# Tuning a nanobody against a SET domain protein

How can a small binder fit a surface that mixes oily side chains with charged ones? The target, a SET domain-containing protein from Candidatus Kaiserbacteria, presents leucines and tyrosines among arginines and glutamates. A nanobody must cover the former without stripping water from charges it cannot pair.

Target sequence: MSNGTEKVGPQKEGVGEEVEIKDSAIEGRGVFATRDFHIGETVFVWDTSHEVNENAVKTLPAEDARYLTRHNGKYFLMPEPMRYMNHSCEANTRPENGKDVATREIKAGEEITSDYRPQLLKGERLVCSCGTLSCQGFIIGIAD

Starting nanobody: EVQLVESGGGLVQAGGSLRLSCVASGIPSISYRTAWYRQPPGNERDWVATIRGDSTASADSVKGRFTVSRDNAKNTLYLQMNSLEPEDTATYYCWDYALDIWGQGTLVTVSS

Predicted structure:
């Protein structure tokens, strides 16, 4: 999703206290833990409350339209802080039933990351600067 | 309705250049991540190039010849294609990740 472009929006309960948005060594701004998370712990609950109907899409301000995303035939405005979550080739979260859950211990101060590869079509590449040992300099798509 | 509309295709001789455009309509701003794909006759769609924010990447087969760019004021994605080869003959599509929509395509034919 879009990274490093916009103002902080409303915080979800508990999320704003447990994460913060800062400049990232990976790209632009990123989401950082303010406390330790244990393996399997929920880091984010996905916020789907920002659905917009198709007619409303036509009148969105330009600054909002760039955060528009489509899922299962419906449109959503991607909220903060999730819009700032960066990719890592060794991501410390995975999606699970509408949540992002820790795949390992995440220490306070550590950037919280996801794996974008399932969101890219097979063959598509994005430049990657995550800096992990497994990184080949690109995020390479695996979606059919 | 939200649409992507490609233009700029046509017949060009090998070694020539074309500039494709993709205009987003029904929405005020083209998305942060958008891409060009192409479908050669009788083949599957292949990734060509992606722009995400200020960063770009392109397929090895077009690296150094094709450049993707964006003009936010015009709500337009561009593909500058130089040093065209017959193997570049295809219908070119733009795709918007966030909206998960495709354009109708624009045909590029490169003659030898």
């Amino acid at each position: 999703m879009s990274n490093g472009t916009e103002k902080v929006g409303p915080q979800k309960e508990g999320v704003g206290e447990e994460v913060e948005i800062k400049d990232s060594a990976i790209e632009g701004r990123g989401v950082f833990a303010t406390r330790d998370f244990h393996i399997g712990e929920t880091v984010f609950v996905w916020d789907t409350s920002h659905e917009v109907n198709e007619n409303a899409v036509k009148t969105l301000p330009a600054e909002d339209a760039r955060y528009l995303t489509r899922h299962n035939g419906k449109y959503f405005l991607m909220p903060e802080p999730m819009r700032y979550m960066n990719h890592s080739c060794e991501a410390n979260t995975r999606p699970e039933n509408g949540k992002d859950v820790a795949t390992r211990e995440i220490k306070a101060g550590e950037e919280i990351t996801s794996d974008y590869r399932p969101q890219l079509l097979k063959g598509e590449r994005l430049v990657c600067s995550c800096g992990t040992l497994s990184c080949q300099g690109f995020i390479i798509g695996i979606a059919d | 309705e939200v649409q992507l509309v490609e233009s700029g295709g046509g017949l060009v001789q090998a070694g020539g250049s074309l500039r494709l455009s993709c205009v987003a309509s029904g929405i005020p701003s083209i998305s942060y991540r958008t891409a060009w794909y192409r479908q050669p006759p009788g083949n599957e769609r292949d990734w060509v190039a992606t722009i995400r924010g200020d960063s770009t990447a392109s397929a090895d087969s077009v690296k150094g010849r094709f450049t993707v760019s964006r003009d936010n004021a015009k709500n337009t994605l561009y593909l500058q294609m130089n040093s065209l080869e017959p193997e570049d003959t295809a219908t070119y599509y733009c795709w918007d990740y966030a909206l998960d929509i495709w354009g109708q395509g624009t045909l590029v034919t490169v003659s030898s």

All structures and binding outcomes here are computed, not measured. Numbering is sequential along each chain, not by an antibody scheme. Each round mutates the template, the best design so far.

## Round 1

The binder's proline 28 goes to leucine and alanine 57 to serine. Pro28, in CDR1, rests on target Leu60, while Ala57, in CDR2, grazes Arg125 and Leu126. The edited binder is predicted to bind more strongly and becomes the template.

Leu28 contacts target Thr59, Leu60 and Pro61, and its backbone hydrogen-bonds to that of Lys58. Ser57 bonds to the Arg125 backbone. Leaving proline frees a backbone NH and serine adds a hydroxyl, so either could help.

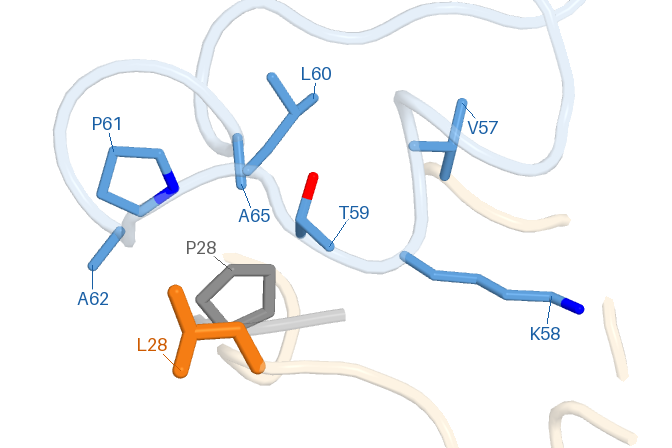
Proline 28 to leucine near target Lys58 to Ala62, with the old side chain gray, the new one orange and target residues blue. Each close-up shows one of several predicted models, with close polar atoms joined by dashes; only those that persist from model to model count as bonds in the text.

## Round 2

Alanine 98 to glycine removes a CDR3 methyl group that touches target Leu68. The predicted effect on binding is favorable, and Gly98 is kept.

Glycine only brushes the target's strands, but neighboring binder Leu99 trades side-chain contact with target Tyr75 for a hydrogen bond from its backbone. Added flexibility may let the loop settle.

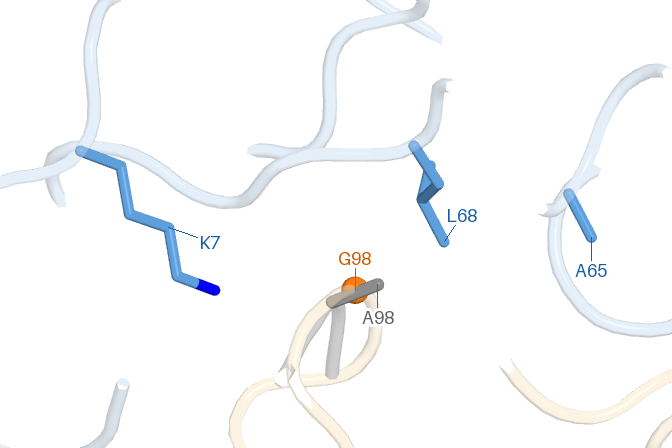
Alanine 98 to glycine, with target Ala65 and Leu68.

## Round 3

Arginine 33 to histidine, in CDR1, accompanies glycine 53 to arginine, in CDR2. Arg33 lies against target Leu120 and Leu126; Gly53 has no lasting contact. With both adopted, the target is expected to be held more tightly, and this becomes the template.

His33 hydrogen-bonds to target Glu124. Arg53 forms a salt bridge with Glu27 and hydrogen bonds to Asn86 and the Arg83 backbone. Both find plausible polar partners, so the credit cannot be divided.

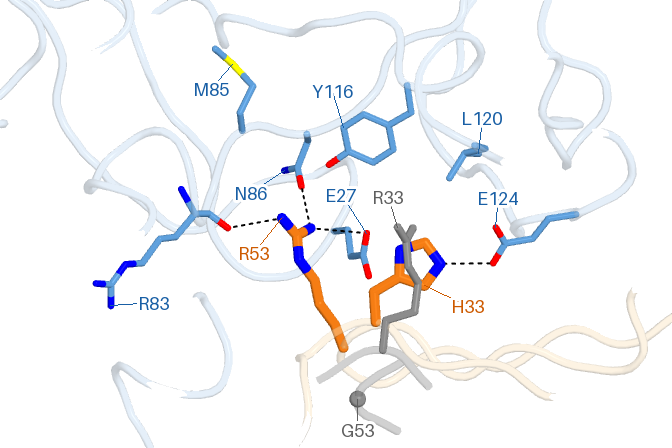
Arginine 33 to histidine and glycine 53 to arginine, with target Glu27, Arg83, Asn86 and Glu124.

## Round 4

Serine 29 to leucine enlarges a CDR1 residue that sits against target Ala62 and Arg66. The modelled binder grips the target worse, so Ser29 stays.

Leu29 keeps only Ala62, and binder Ile27 and Leu28 lose their contacts with the nearby helices. The extra bulk probably displaces the loop.

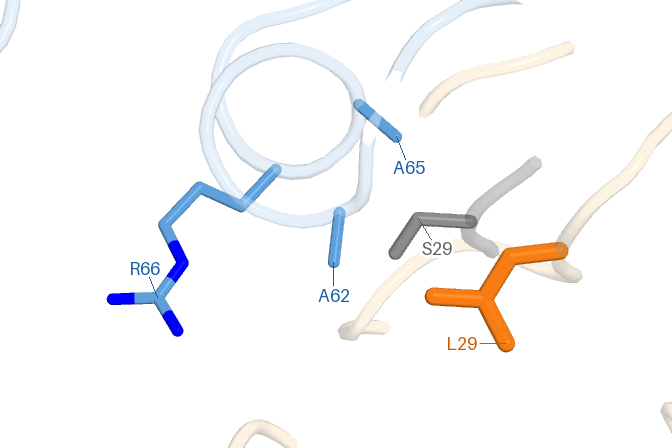
Serine 29 to leucine, with target Ala62, Ala65 and Arg66.

## Round 5

Serine 31 goes to threonine and leucine 99 to glutamine. Ser31 skims target Arg66, whereas Leu99 nestles against Leu68, Thr69 and Tyr75. Next to the template, this variant is predicted to bind far worse and is dropped.

Both new residues make only faint contact, and CDR1 loses its hold on target Ala62. A polar amide on a largely hydrophobic patch is the likelier cause, though neither mutation is tested alone.

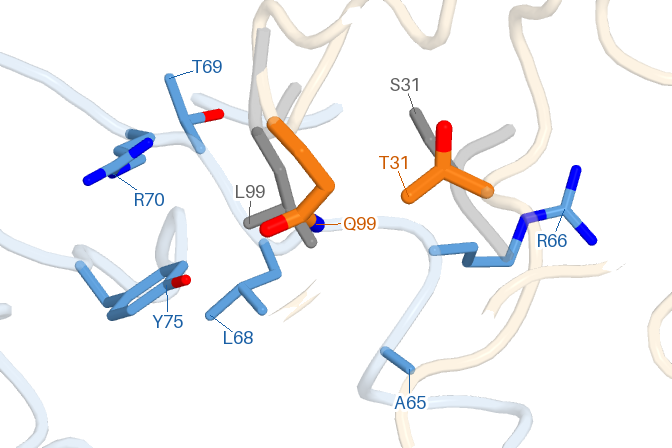
Leucine 99 to glutamine and serine 31 to threonine, with target Arg66, Leu68, Thr69 and Tyr75.

## Round 6

Glycine 26 to serine alters a CDR1 position that hardly reaches target Val57 and Lys58. It leaves the predicted hold about as it was, and the template stands.

Serine stays just as peripheral, which may explain the indifference. Binder Val2 gains contact with target Tyr75, without evident benefit.

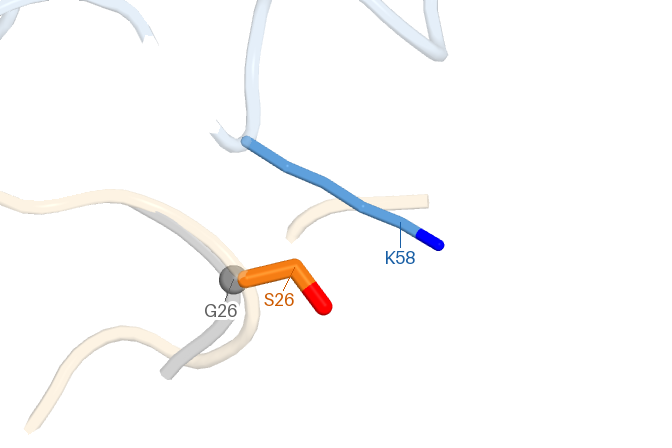
Glycine 26 to serine, with target Lys58.

## Round 7

Leucine 28 goes to phenylalanine and leucine 99 to proline. Leu28 now touches target Ala62, and Leu99 covers Leu68, Thr69 and Tyr75. So edited, the binder is predicted to bind far less strongly, and both leucines stay.

Neither replacement keeps a stable contact. The ring may be too bulky, while proline shortens the side chain and constrains the backbone; either could unseat its loop.

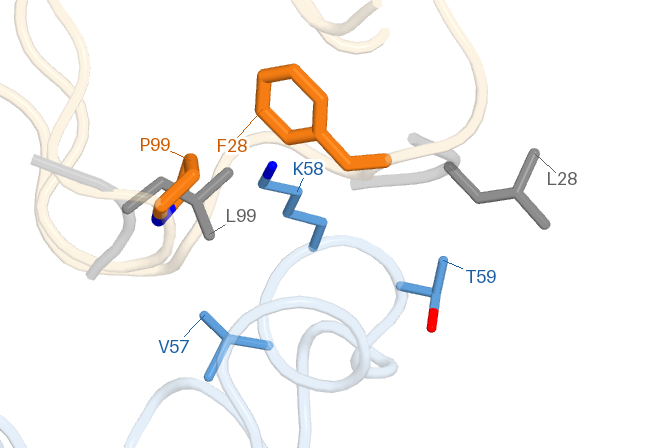
Leucine 28 to phenylalanine and leucine 99 to proline, with the old binder laid onto the new pose near target Val57, Lys58 and Thr59.

## Round 8

Isoleucine 30 to aspartate comes with arginine 53 to tyrosine. Ile30 grazes target Arg66, and Arg53 bonds with Glu27, Arg83 and Asn86. The computed effect on binding is strongly unfavorable, and the pair is discarded.

Tyr53 leans on target Arg66 instead, and Asp30 scarcely touches the target. Losing arginine's charge and hydrogen bonds probably matters, but CDR1 also loses contacts, so aspartate may contribute.

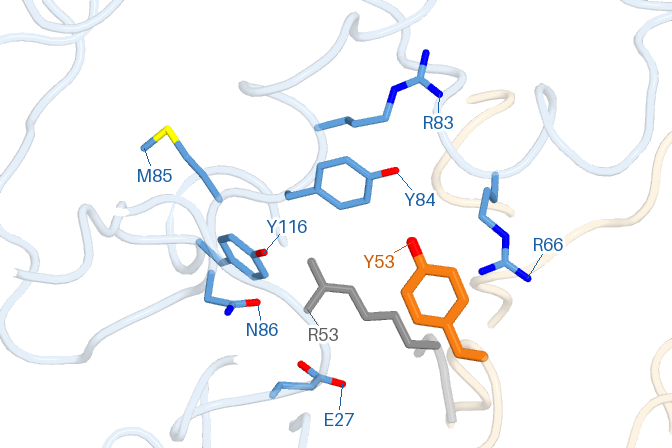
Arginine 53 to tyrosine, with target Glu27, Arg66, Arg83 and Asn86.

## Round 9

Serine 57 to aspartate replaces the hydroxyl that bonds to the target's Arg125 backbone. In the prediction, the target is held about equally tightly, so serine remains.

Asp57 makes a salt bridge with Arg125 and touches Val127, but the backbone bond goes and binder Lys63 sits near the like-charged Arg125. Gains and losses may cancel.

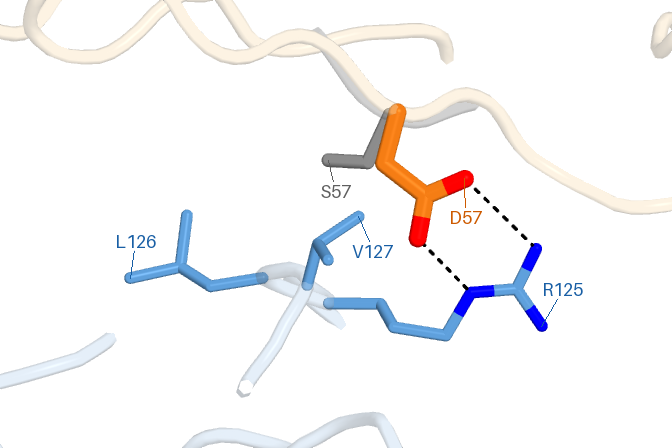
Serine 57 to aspartate, with target Arg125, Leu126 and Val127.

## Round 10

Glycine 26 to aspartate puts a charge at the position that skirts target Val57 and Lys58. The modelled grip is about the same, and the template is unchanged.

Asp26 touches Lys58 without forming a salt bridge. As with serine, this edge position seems to matter little.

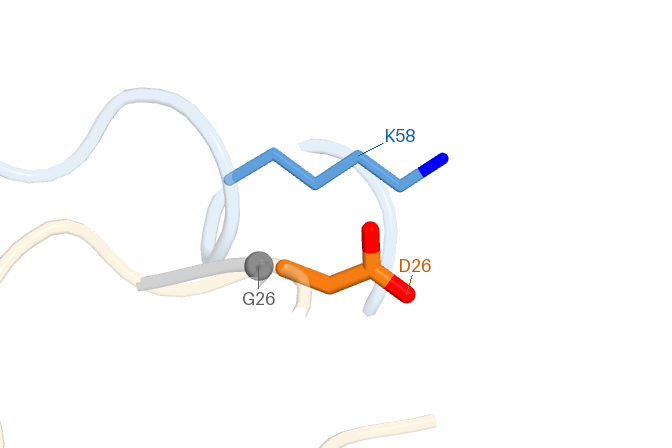
Glycine 26 to aspartate, with target Lys58.

## Round 11

Threonine 50 to alanine joins serine 57 to aspartate, both in CDR2. Thr50 hydrogen-bonds to target Glu124 and touches Leu126; Ser57 bonds to the Arg125 backbone. Compared with the template, the variant is expected to bind worse and is set aside.

Asp57 again pairs with Arg125, while Ala50 still touches Glu124 but loses the hydrogen bond and Leu126. Since Asp57 alone was neutral, the loss of threonine is the probable cause.

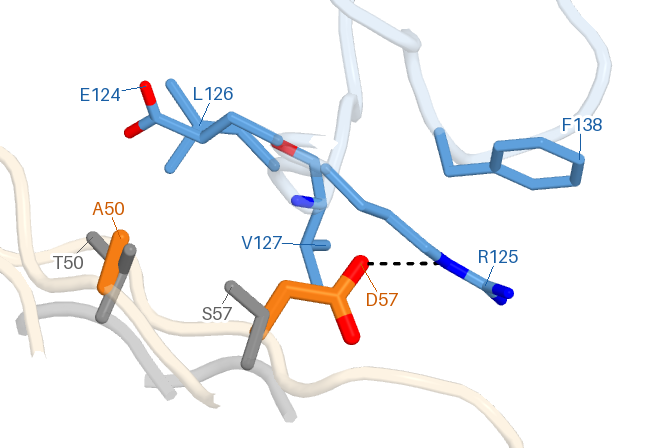
Serine 57 to aspartate and threonine 50 to alanine, with target Glu124, Arg125 and Leu126.

## Round 12

Histidine 33 to glutamate swaps out a hydrogen-bond partner of target Glu124. This leaves the predicted hold far looser, so histidine stays.

The variant cannot be placed reliably, and its contacts are unknown. Repulsion between the two glutamates is a reasonable inference, as both histidine and arginine are accommodated here.

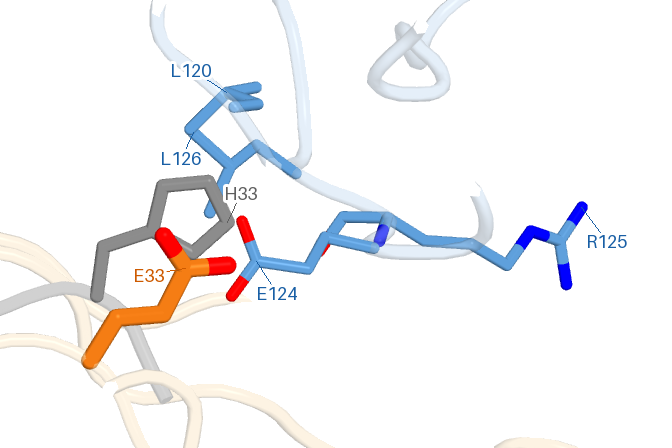
Histidine 33 to glutamate, with target Leu120, Glu124 and Leu126.

## Round 13

Isoleucine 27 to leucine reshapes a CDR1 side chain lying on target Val57 and Ala65. The binder is predicted to bind about as strongly, and Ile27 is retained.

Leu27 keeps Val57 and exchanges Ala65 for Leu68. This hydrophobic patch apparently accepts either isomer.

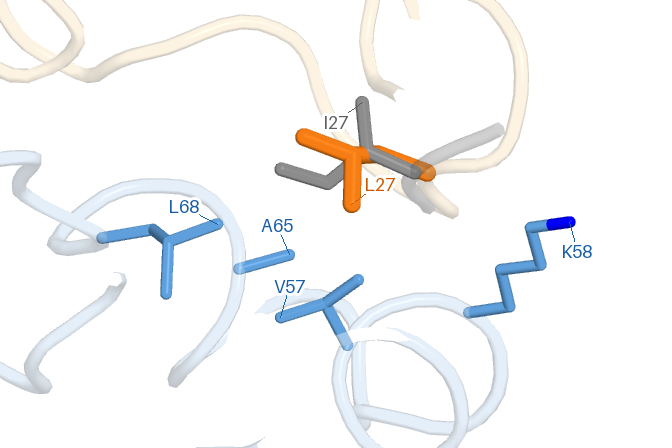
Isoleucine 27 to leucine, with target Val57, Ala65 and Leu68.

## Round 14

Arginine 52 in CDR2 and tyrosine 97 in CDR3 both go to phenylalanine. Arg52 hydrogen-bonds to target Tyr116 and lies against it and Leu126; Tyr97 touches Gln119. The computed effect on binding is essentially nil, so the template stands.

The phenylalanines preserve this packing without the hydrogen bond. Covering the surface may count for more here than polarity, though opposing effects could be hidden.

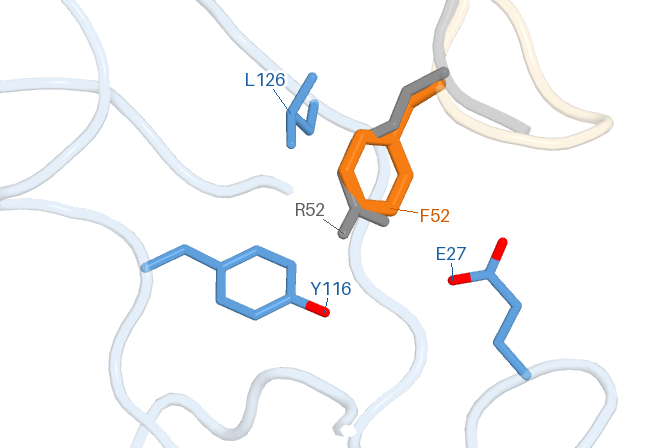
Arginine 52 to phenylalanine, with target Glu27, Tyr116 and Leu126.

## Round 15

Serine 29 goes to tryptophan and threonine 50 to lysine. Ser29 contacts target Ala62 and Arg66, while Thr50 bonds to Glu124 and touches Leu126. The target is expected to be held far more weakly, and neither mutation is kept.

No trustworthy arrangement of the complex emerges. Leucine already fared poorly at position 29, so tryptophan may crowd it, and lysine may be too long despite a charge that complements Glu124.

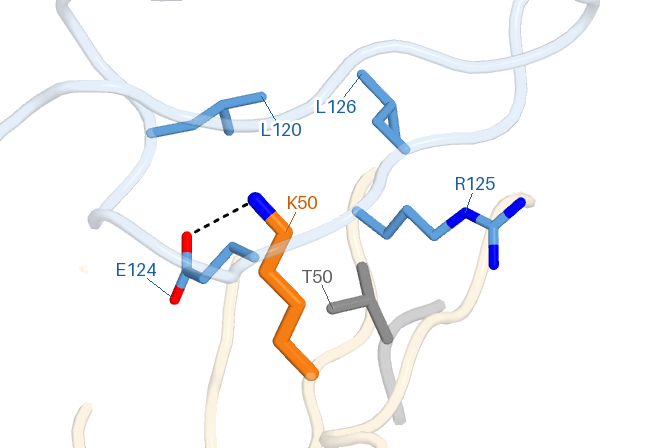
Threonine 50 to lysine, with target Leu120, Glu124 and Leu126.

## Round 16

Threonine 50 to phenylalanine is paired with arginine 53 to tyrosine. Thr50 bonds to target Glu124, and Arg53 to Glu27, Arg83 and Asn86. This binder's predicted grip is far worse, so the template is retained.

Its placement is too uncertain to read contacts from. Both mutations put aromatic rings where polar bonds were, and either could be responsible.

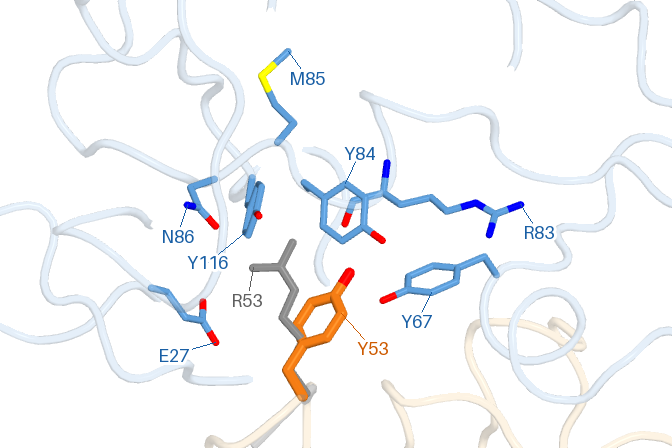
Arginine 53 to tyrosine, with the variant laid onto the earlier design's pose near target Glu27, Arg83 and Asn86.

## What this target wants

The best design is the template from round 3, carrying Leu28, His33, Arg53, Ser57 and Gly98. It is predicted to bind far better than the starting nanobody, with a confidently modelled interface.

Final nanobody: EVQLVESGGGLVQAGGSLRLSCVASGILSISYHTAWYRQPPGNERDWVATIRRDSTSSADSVKGRFTVSRDNAKNTLYLQMNSLEPEDTATYYCWDYGLDIWGQGTLVTVSS

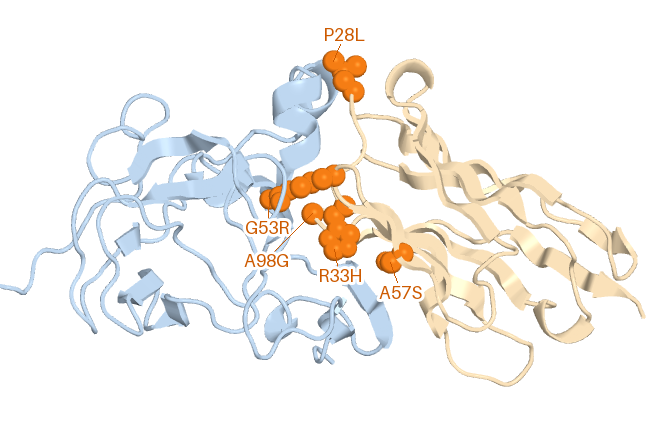
The final complex, with the target pale blue, the binder pale orange and side chains that differ from the start as orange spheres.

The predictions favor well-matched polar groups: binder His33 and Thr50 bonding to target Glu124, Arg53 reaching Glu27 and Asn86, and serine or aspartate at 57 beside Arg125. They also favor aliphatic side chains at binder positions 27 and 28 against the helices, a small residue at 29, and Leu99 on target Leu68 and Tyr75. Next to it, Gly98 bonds backbone to backbone with target Arg70.

Other contacts were never varied. Binder Tyr37, Trp95 and Trp102 gather around target Leu121, Trp47 covers Gly123 to Arg125, Asp60 pairs with Arg125, and Tyr32 meets Arg66, Tyr67 and Met78.

Binder position 26 appears tolerant, and 52 and 97 accept phenylalanine together. The predictions argue against an acid at 33, bulk at 29 and, from paired mutations only, replacing Thr50, Arg53 or Leu99.